A protein surface that mixes exposed aromatic rings with charged side chains poses a double problem: a partner must cover the rings without stranding the charges away from water. The site considered here, on the BioF2-like acetyltransferase domain-containing protein of Candidatus Methanoperedens nitroreducens, is such a surface, and its partner is an 81-residue minibinder. All structures and binding effects below are computed predictions; nothing was measured.

The target sequence is: MLSNKFRKNLRKGEKNIKKKIGNIEFKKFPTTNSLEKNLNDFWKMHQKKMNYQDVPGLSETQKGFLTDVAEKFAQNGWLNLSFLDVNGQHVSGVLGFEYSGKYYYYQTAFDPNYSYSLVIFIYYIS

The starting binder is: MITEEELDDLRARAETDENGNLQMLLIMLDLLRKHFAEEGVEARIVRDDDGTTRVTATDTETGETQNVLAVDPDGEYVEVR

In silico complex, binder last:
Amino acid sequence: MLSNKFRKNLRKGEKNIKKKIGNIEFKKFPTTNSLEKNLNDFWKMHQKKMNYQDVPGLSETQKGFLTDVAEKFAQNGWLNLSFLDVNGQHVSGVLGFEYSGKYYYYQTAFDPNYSYSLVIFIYYIS
Amino acid sequence: MITEEELDDLRARAETDENGNLQMLLIMLDLLRKHFAEEGVEARIVRDDDGTTRVTATDTETGETQNVLAVDPDGEYVEVR
């Protein structure tokens, strides 16, 4: 059950976006189509998150591994690679997998320049 | 530790039964070995006494082991810690 405070923060974030920024899109990339480009976009945003949190990012070996996992999972229909976009810019995203109607997240990413309420919204629409 | 015969049986089950959880587990084993062979990490597949099959990653210098993915005897995903 979602907390009342959390639900209130989500609604406030949505209202502010409509007033200030405009168009919001949720994009899902479950297949191998453009996967390399979409993963590169995800890794760039992931690094911005890690720098903002002052935490070491993933090594190139770890990213290479997860990239190959994503490719294999996409080929089987198990990939969850999703973005929340504002005016064509990625503001948050998830990389993980889904099978038999259940979702599991390996990595999350967000653009620190957007409000926290907005960037966590993707977890409820994915 | 599972035997090579047991691993061959798991691979055959993954293909024949189209079990996605078991296929994921075997893919993770293969990719961990591919990417981390020269990084001081050993990927293994083991079977617990309760029949759960796990893929693990062990740091060869420290001996520290992490669970990566697990599947119970019925082929269902098991959340790892």

The binder's second helix lies against a helical stretch of the target that includes F65, D68, V69 and F73, and reaches the target's loop residue W78 and strand residues F97 and Y99. Each mutant is made from, and compared with, the best design so far, called the working design.

The first mutant, E18D/M24V, changes a binder loop glutamate with no steady contact and a helix methionine lying against target F73, W78, F97 and Y99. Its predicted effect is to reduce binding. D18 only grazes Y99, while V24 loses that ring and keeps the others. Valine's shorter reach may be responsible, although the changes are not separated.

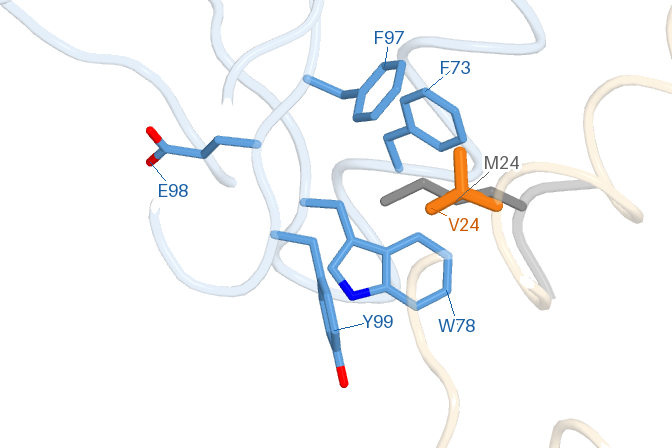
M24V near target F73, W78, F97 and Y99, with the old side chain gray, the new one orange and target residues blue. Each close-up shows one of several predicted models, with close polar atoms joined by dashes; the text counts only contacts that most of the models share.

I27D/L31W replaces two helix residues, I27 touching target K72 and W78, and L31 touching F65, D68 and V69. Predicted affinity is greatly reduced, and the binder can no longer be placed reliably. Either a carboxylate beside W78 or a bulky indole between the helices could be the cause.

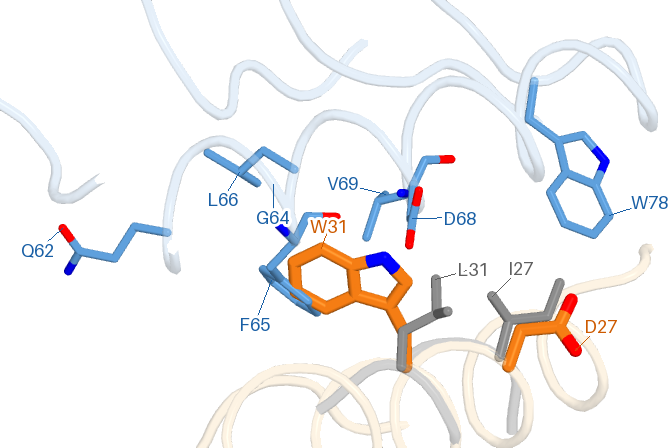
I27D/L31W laid onto the earlier pose, near target F65, D68, V69 and W78.

N21R/P73E alters a helix asparagine resting on target Y99 and a loop proline without steady contact. The prediction is an improvement, and this becomes the working design. R21 stays on Y99 and E73 finds no partner; elsewhere, binder M28 gains target Y106 and binder M24 loses Y99. The helix may settle differently, but neither change can be credited alone.

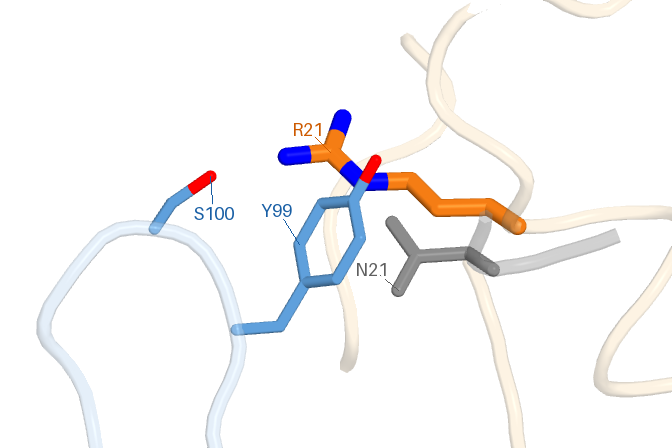
N21R beside target Y99 and S100.

G20P/Y77F changes two loop residues: G20 skims target W78 and Y99, and Y77 sits among F97, Y99 and Y104. The pair does essentially nothing to modelled binding and is not kept. P20 meets its neighbours more fully and F77 retains the tyrosine's contacts. Binder M24 regains Y99, but binder N19 loses a backbone hydrogen bond to that residue and M28 loses target F73, so gains and losses may cancel.

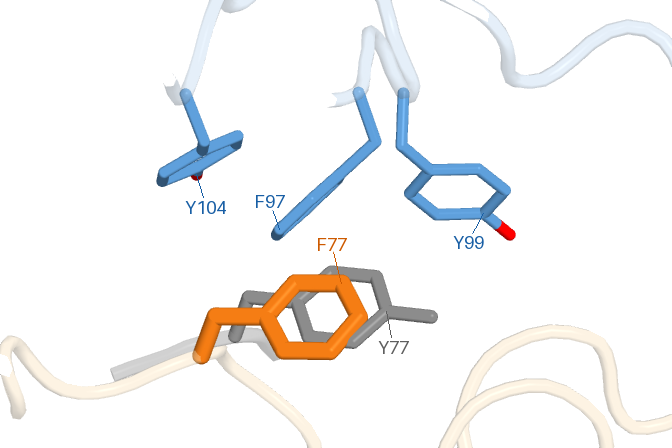
Y77F among target F97, Y99 and Y104.

L31A truncates the helix leucine that covers target F65, D68 and V69. Computed affinity is about unchanged, and leucine stays. A31 reaches only F65, but its neighbours adjust: binder I27 trades target W78 for F73, and binder H35 gains a hydrogen bond to the backbone of target G64. Such shifts may compensate for the missing bulk.

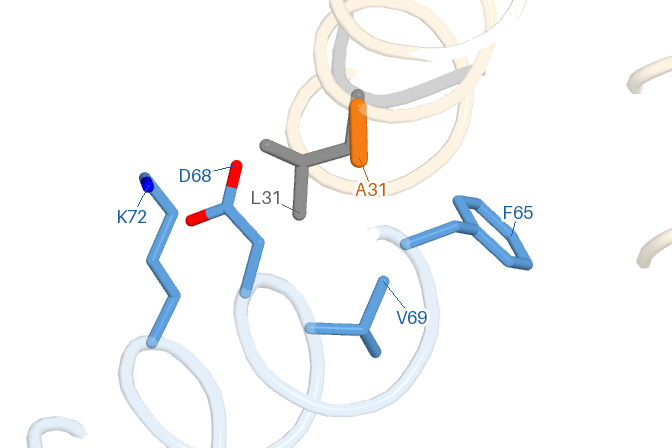
L31A facing target F65, D68, V69 and K72.

E39D shortens the loop glutamate that lies against target T61 and hydrogen bonds to it. The result is a large predicted setback, with no dependable model of the complex. Because the charge is conserved, the likely issue is reach or local geometry.

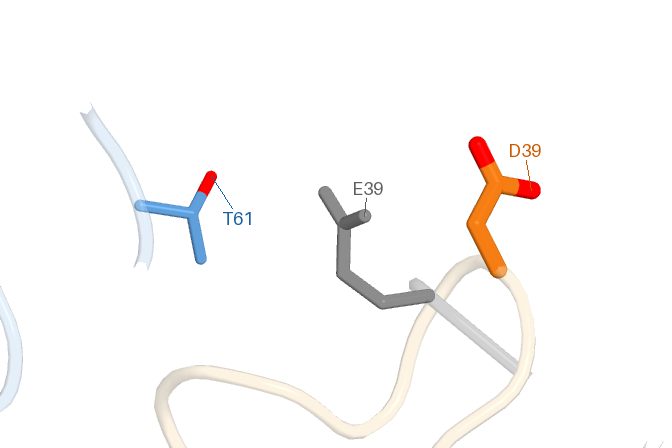
E39D laid onto the earlier pose, beside target T61.

Y77F, now alone, removes the hydroxyl from the loop tyrosine that contacts target F97, Y99 and Y104. It improves predicted binding and is carried forward. F77 has the same partners, suggesting that a wholly nonpolar ring suits this cluster, perhaps because no hydroxyl must shed its water. By implication, G20P offset this benefit earlier.

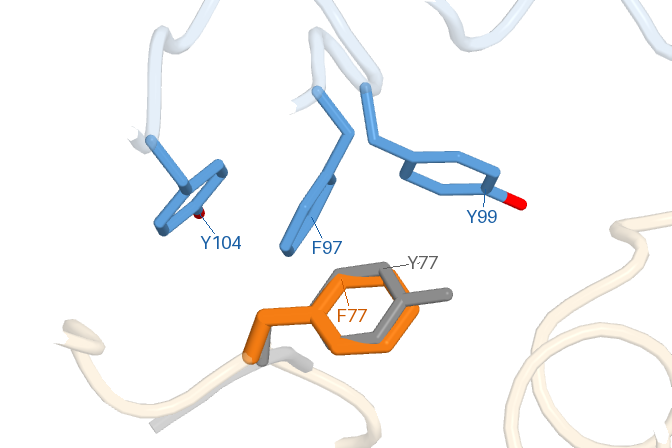
Y77F with the rings of target F97, Y99 and Y104.

H35K replaces a helix histidine that rests on target G64 and F65 and hydrogen bonds to D68. Expected affinity falls sharply. K35 keeps those neighbours, adds T61 and forms a salt bridge with D68, but binder K34 loses its own bridge to D68, and binder M24 loses target F97. The adjacent lysines probably compete for one carboxylate, so the new ion pair merely displaces an old one.

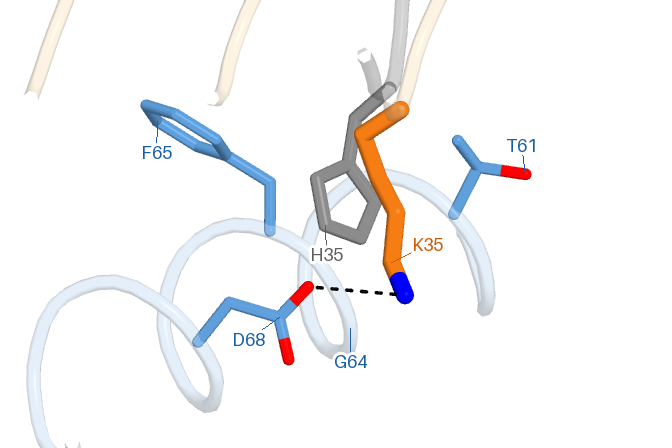
H35K near target T61, G64, F65 and D68.

N19H/L31F changes the loop residue with a backbone hydrogen bond to target Y99, along with the leucine over F65, D68 and V69. This is a severe setback in the prediction, which leaves the binder's placement uncertain. Crowding by a ring at position 31 would fit the earlier tryptophan mutant, though H19 may contribute.

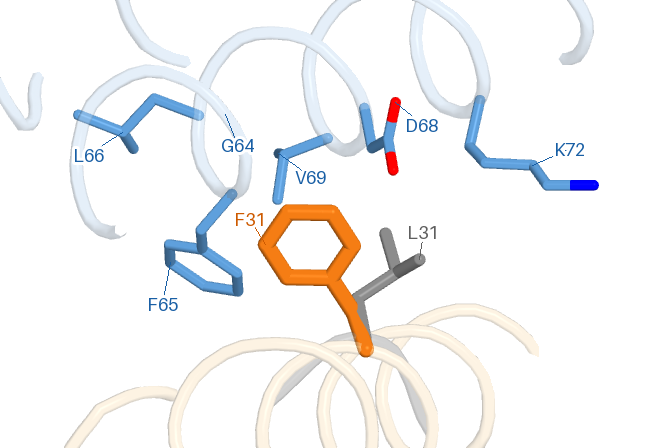
L31F laid onto the earlier pose, near target F65, D68 and V69.

L69V shortens a leucine on the binder's third strand that touches target F97. The effect is to weaken predicted binding. The new valine makes no steady contact, so leucine's extra length appears useful for reaching the ring.

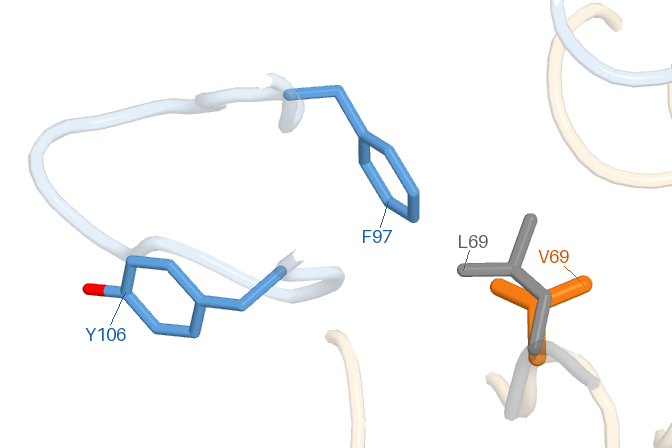
Binder L69V near target F97 and Y106.

F77W/V80F enlarges two loop residues, F77 against target F97, Y99 and Y104, and V80 against Y106. Modelled affinity is much lower. W77 retains only Y104, and F80 has no lasting contact. Larger rings offer more nonpolar surface, but here they apparently cannot be seated.

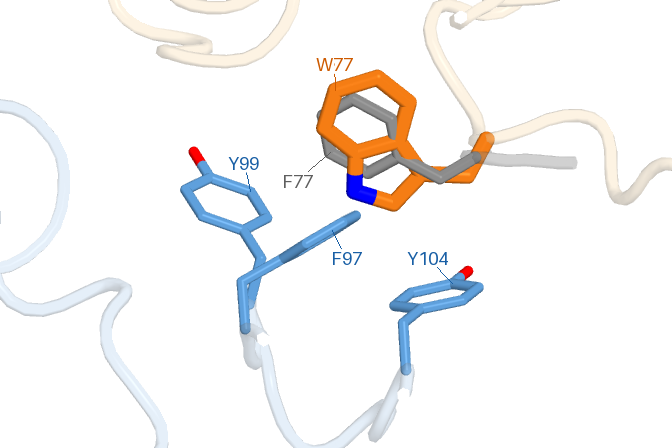
F77W beside target F97, Y99 and Y104.

N19S/F77I alters the asparagine linked to target Y99 and the phenylalanine in the neighbouring aromatic cluster. The predicted outcome is neutral, and the working design stands. S19 preserves the backbone hydrogen bond and I77 touches all of phenylalanine's partners, while binder M24 gains Y99 and binder L69 loses target F97. Position 77 thus seems to need a nonpolar group of suitable size more than aromaticity.

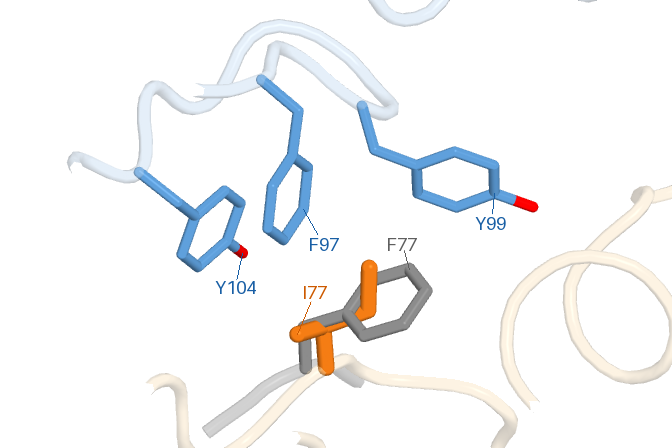
F77I among target F97, Y99 and Y104.

V80L lengthens the loop valine that meets target Y106. It makes essentially no difference to computed binding and is not retained. L80 still meets Y106, and the extra carbon seems to find nothing further to cover.

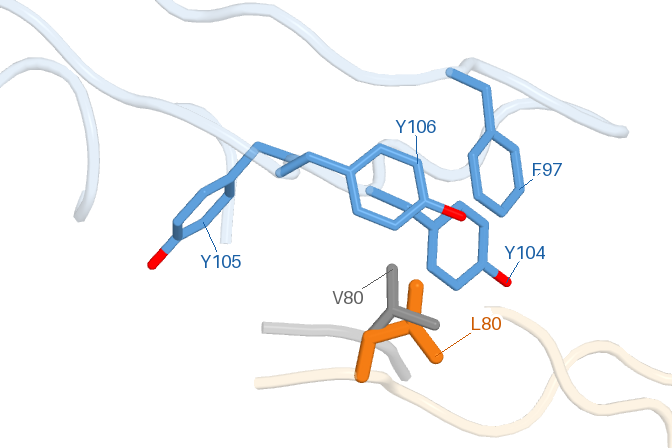
V80L near target F97, Y104, Y105 and Y106.

L31R/F77W replaces the leucine facing target F65, D68 and V69 and the phenylalanine facing F97, Y99 and Y104. Predicted affinity drops steeply, and no trustworthy bound arrangement emerges. Arginine could in principle pair with D68, but it would also bring charge against nonpolar side chains; its effect cannot be separated from tryptophan's.

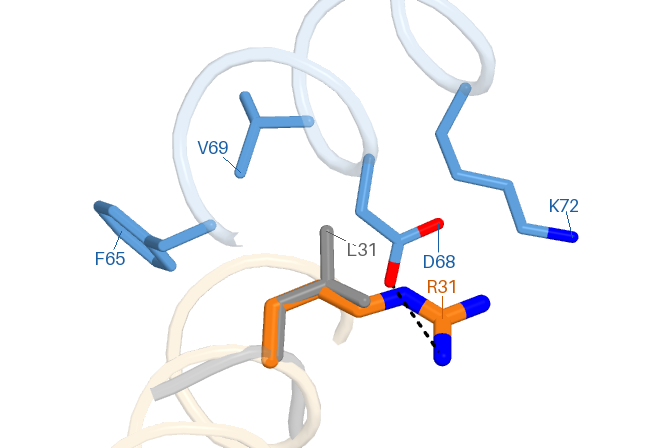
L31R facing target F65, D68, V69 and K72.

F77W/E79D combines the same substitution at the aromatic cluster with a change to a loop glutamate lacking steady contact. The prediction is a major setback. W77 holds only target Y99, D79 remains unengaged, and binder M24 loses target F97. Every mutant containing W77 has fared badly, which implicates an oversized indole, although none tests it alone.

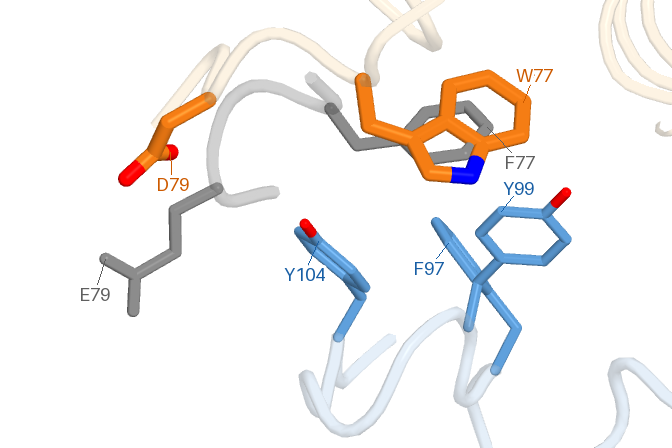
F77W/E79D with target F97, Y99 and Y104.

M24Q/I27M changes the helix methionine on target F73, W78 and F97 and the isoleucine on K72 and W78. The pair greatly reduces modelled binding. Q24 loses F97, whereas M27 keeps its partners and adds F73. A polar amide among aromatic rings is the likelier liability, though M27 is not excluded.

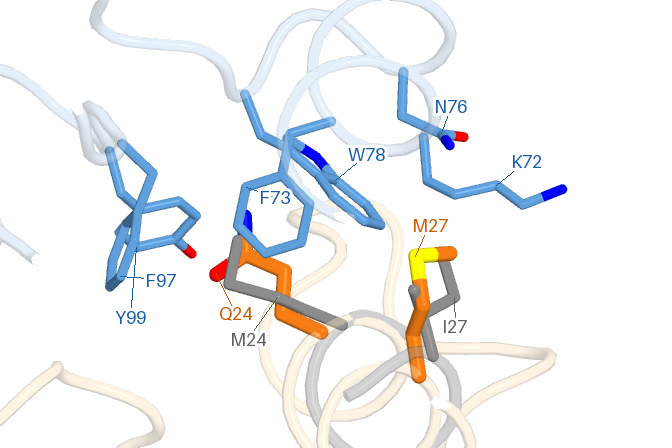
M24Q/I27M near target K72, F73, W78 and F97.

R44H/D59V changes residues on the binder's first and second strands, neither in steady contact with the target. Predicted affinity improves, and both changes enter the working design. Neither new residue engages the target, so contacts do not explain the gain. Valine's preference for strands might stabilize the binder, but that is conjecture.

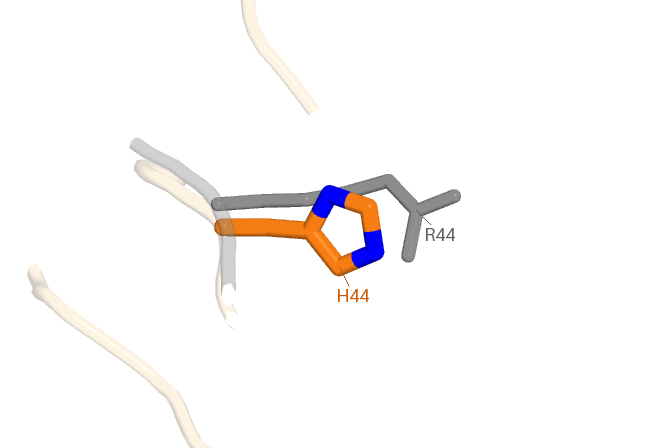
R44H, with no target residue close enough to be drawn.

M28W/E39Q replaces the helix methionine that spans target F65, V69, F73 and Y106, and the loop glutamate against T61. The computed result is a setback. W28 adds F97 and Q39 hydrogen bonds to T61, yet binder F77 loses target Y99, binder V80 loses Y106, and binder R21 comes near the like charge of target K102. The indole may win local contact by displacing other parts of the interface, although the lost charge at position 39 could also matter.

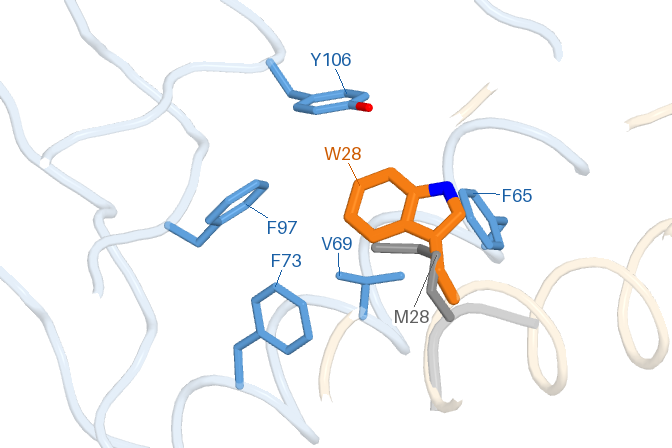
M28W among target F65, V69, F73, F97 and Y106.

The best design overall carries N21R/R44H/D59V/P73E/Y77F. It is predicted to bind far better than the starting binder, through a confidently modelled interface.

Its sequence is: MITEEELDDLRARAETDENGRLQMLLIMLDLLRKHFAEEGVEAHIVRDDDGTTRVTATVTETGETQNVLAVDEDGEFVEVR

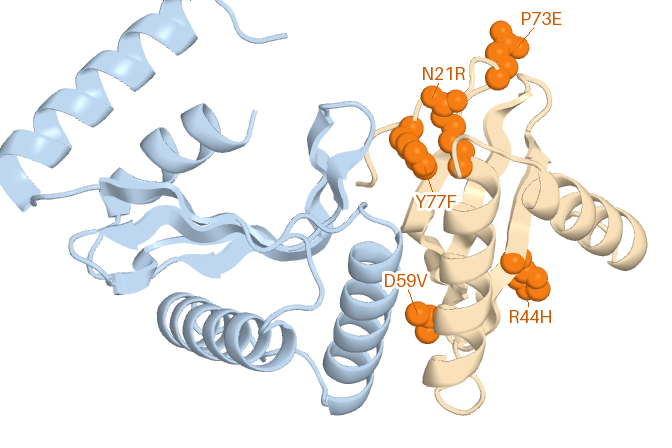
The final complex, with the target pale blue, the binder pale orange and side chains that differ from the start as orange spheres.

The predictions favor a binder whose helix presents nonpolar side chains of moderate size, M24, I27, M28, L31 and L32, to the target surface running from F65 to W78, with binder F36 also covering F65. Beside this strip they favor the existing polar arrangement: binder K34 and H35 sharing target D68, and glutamate rather than aspartate at position 39 against target T61. On the target's strands, they favor binder L69 reaching F97, an aliphatic residue at 80 against Y106, and phenylalanine over tyrosine at 77, the only improvement traced to a single change; isoleucine also appears tolerated there. Backbone hydrogen bonds from binder N19 and V68 to target Y99 and Y106, and a salt bridge from binder E76 to target K102, complete the modelled interface.

The predictions disfavor lysine at binder position 35 and shortening at 39 or 69. With less certainty, because these changes came in pairs, they also disfavor short or polar residues at 24, aspartate at 27, rings or arginine at 31, phenylalanine at 80 and tryptophan at 28 or 77. Although this target is rich in aromatic rings, it appears better served by nonpolar side chains that fit among them than by larger ones.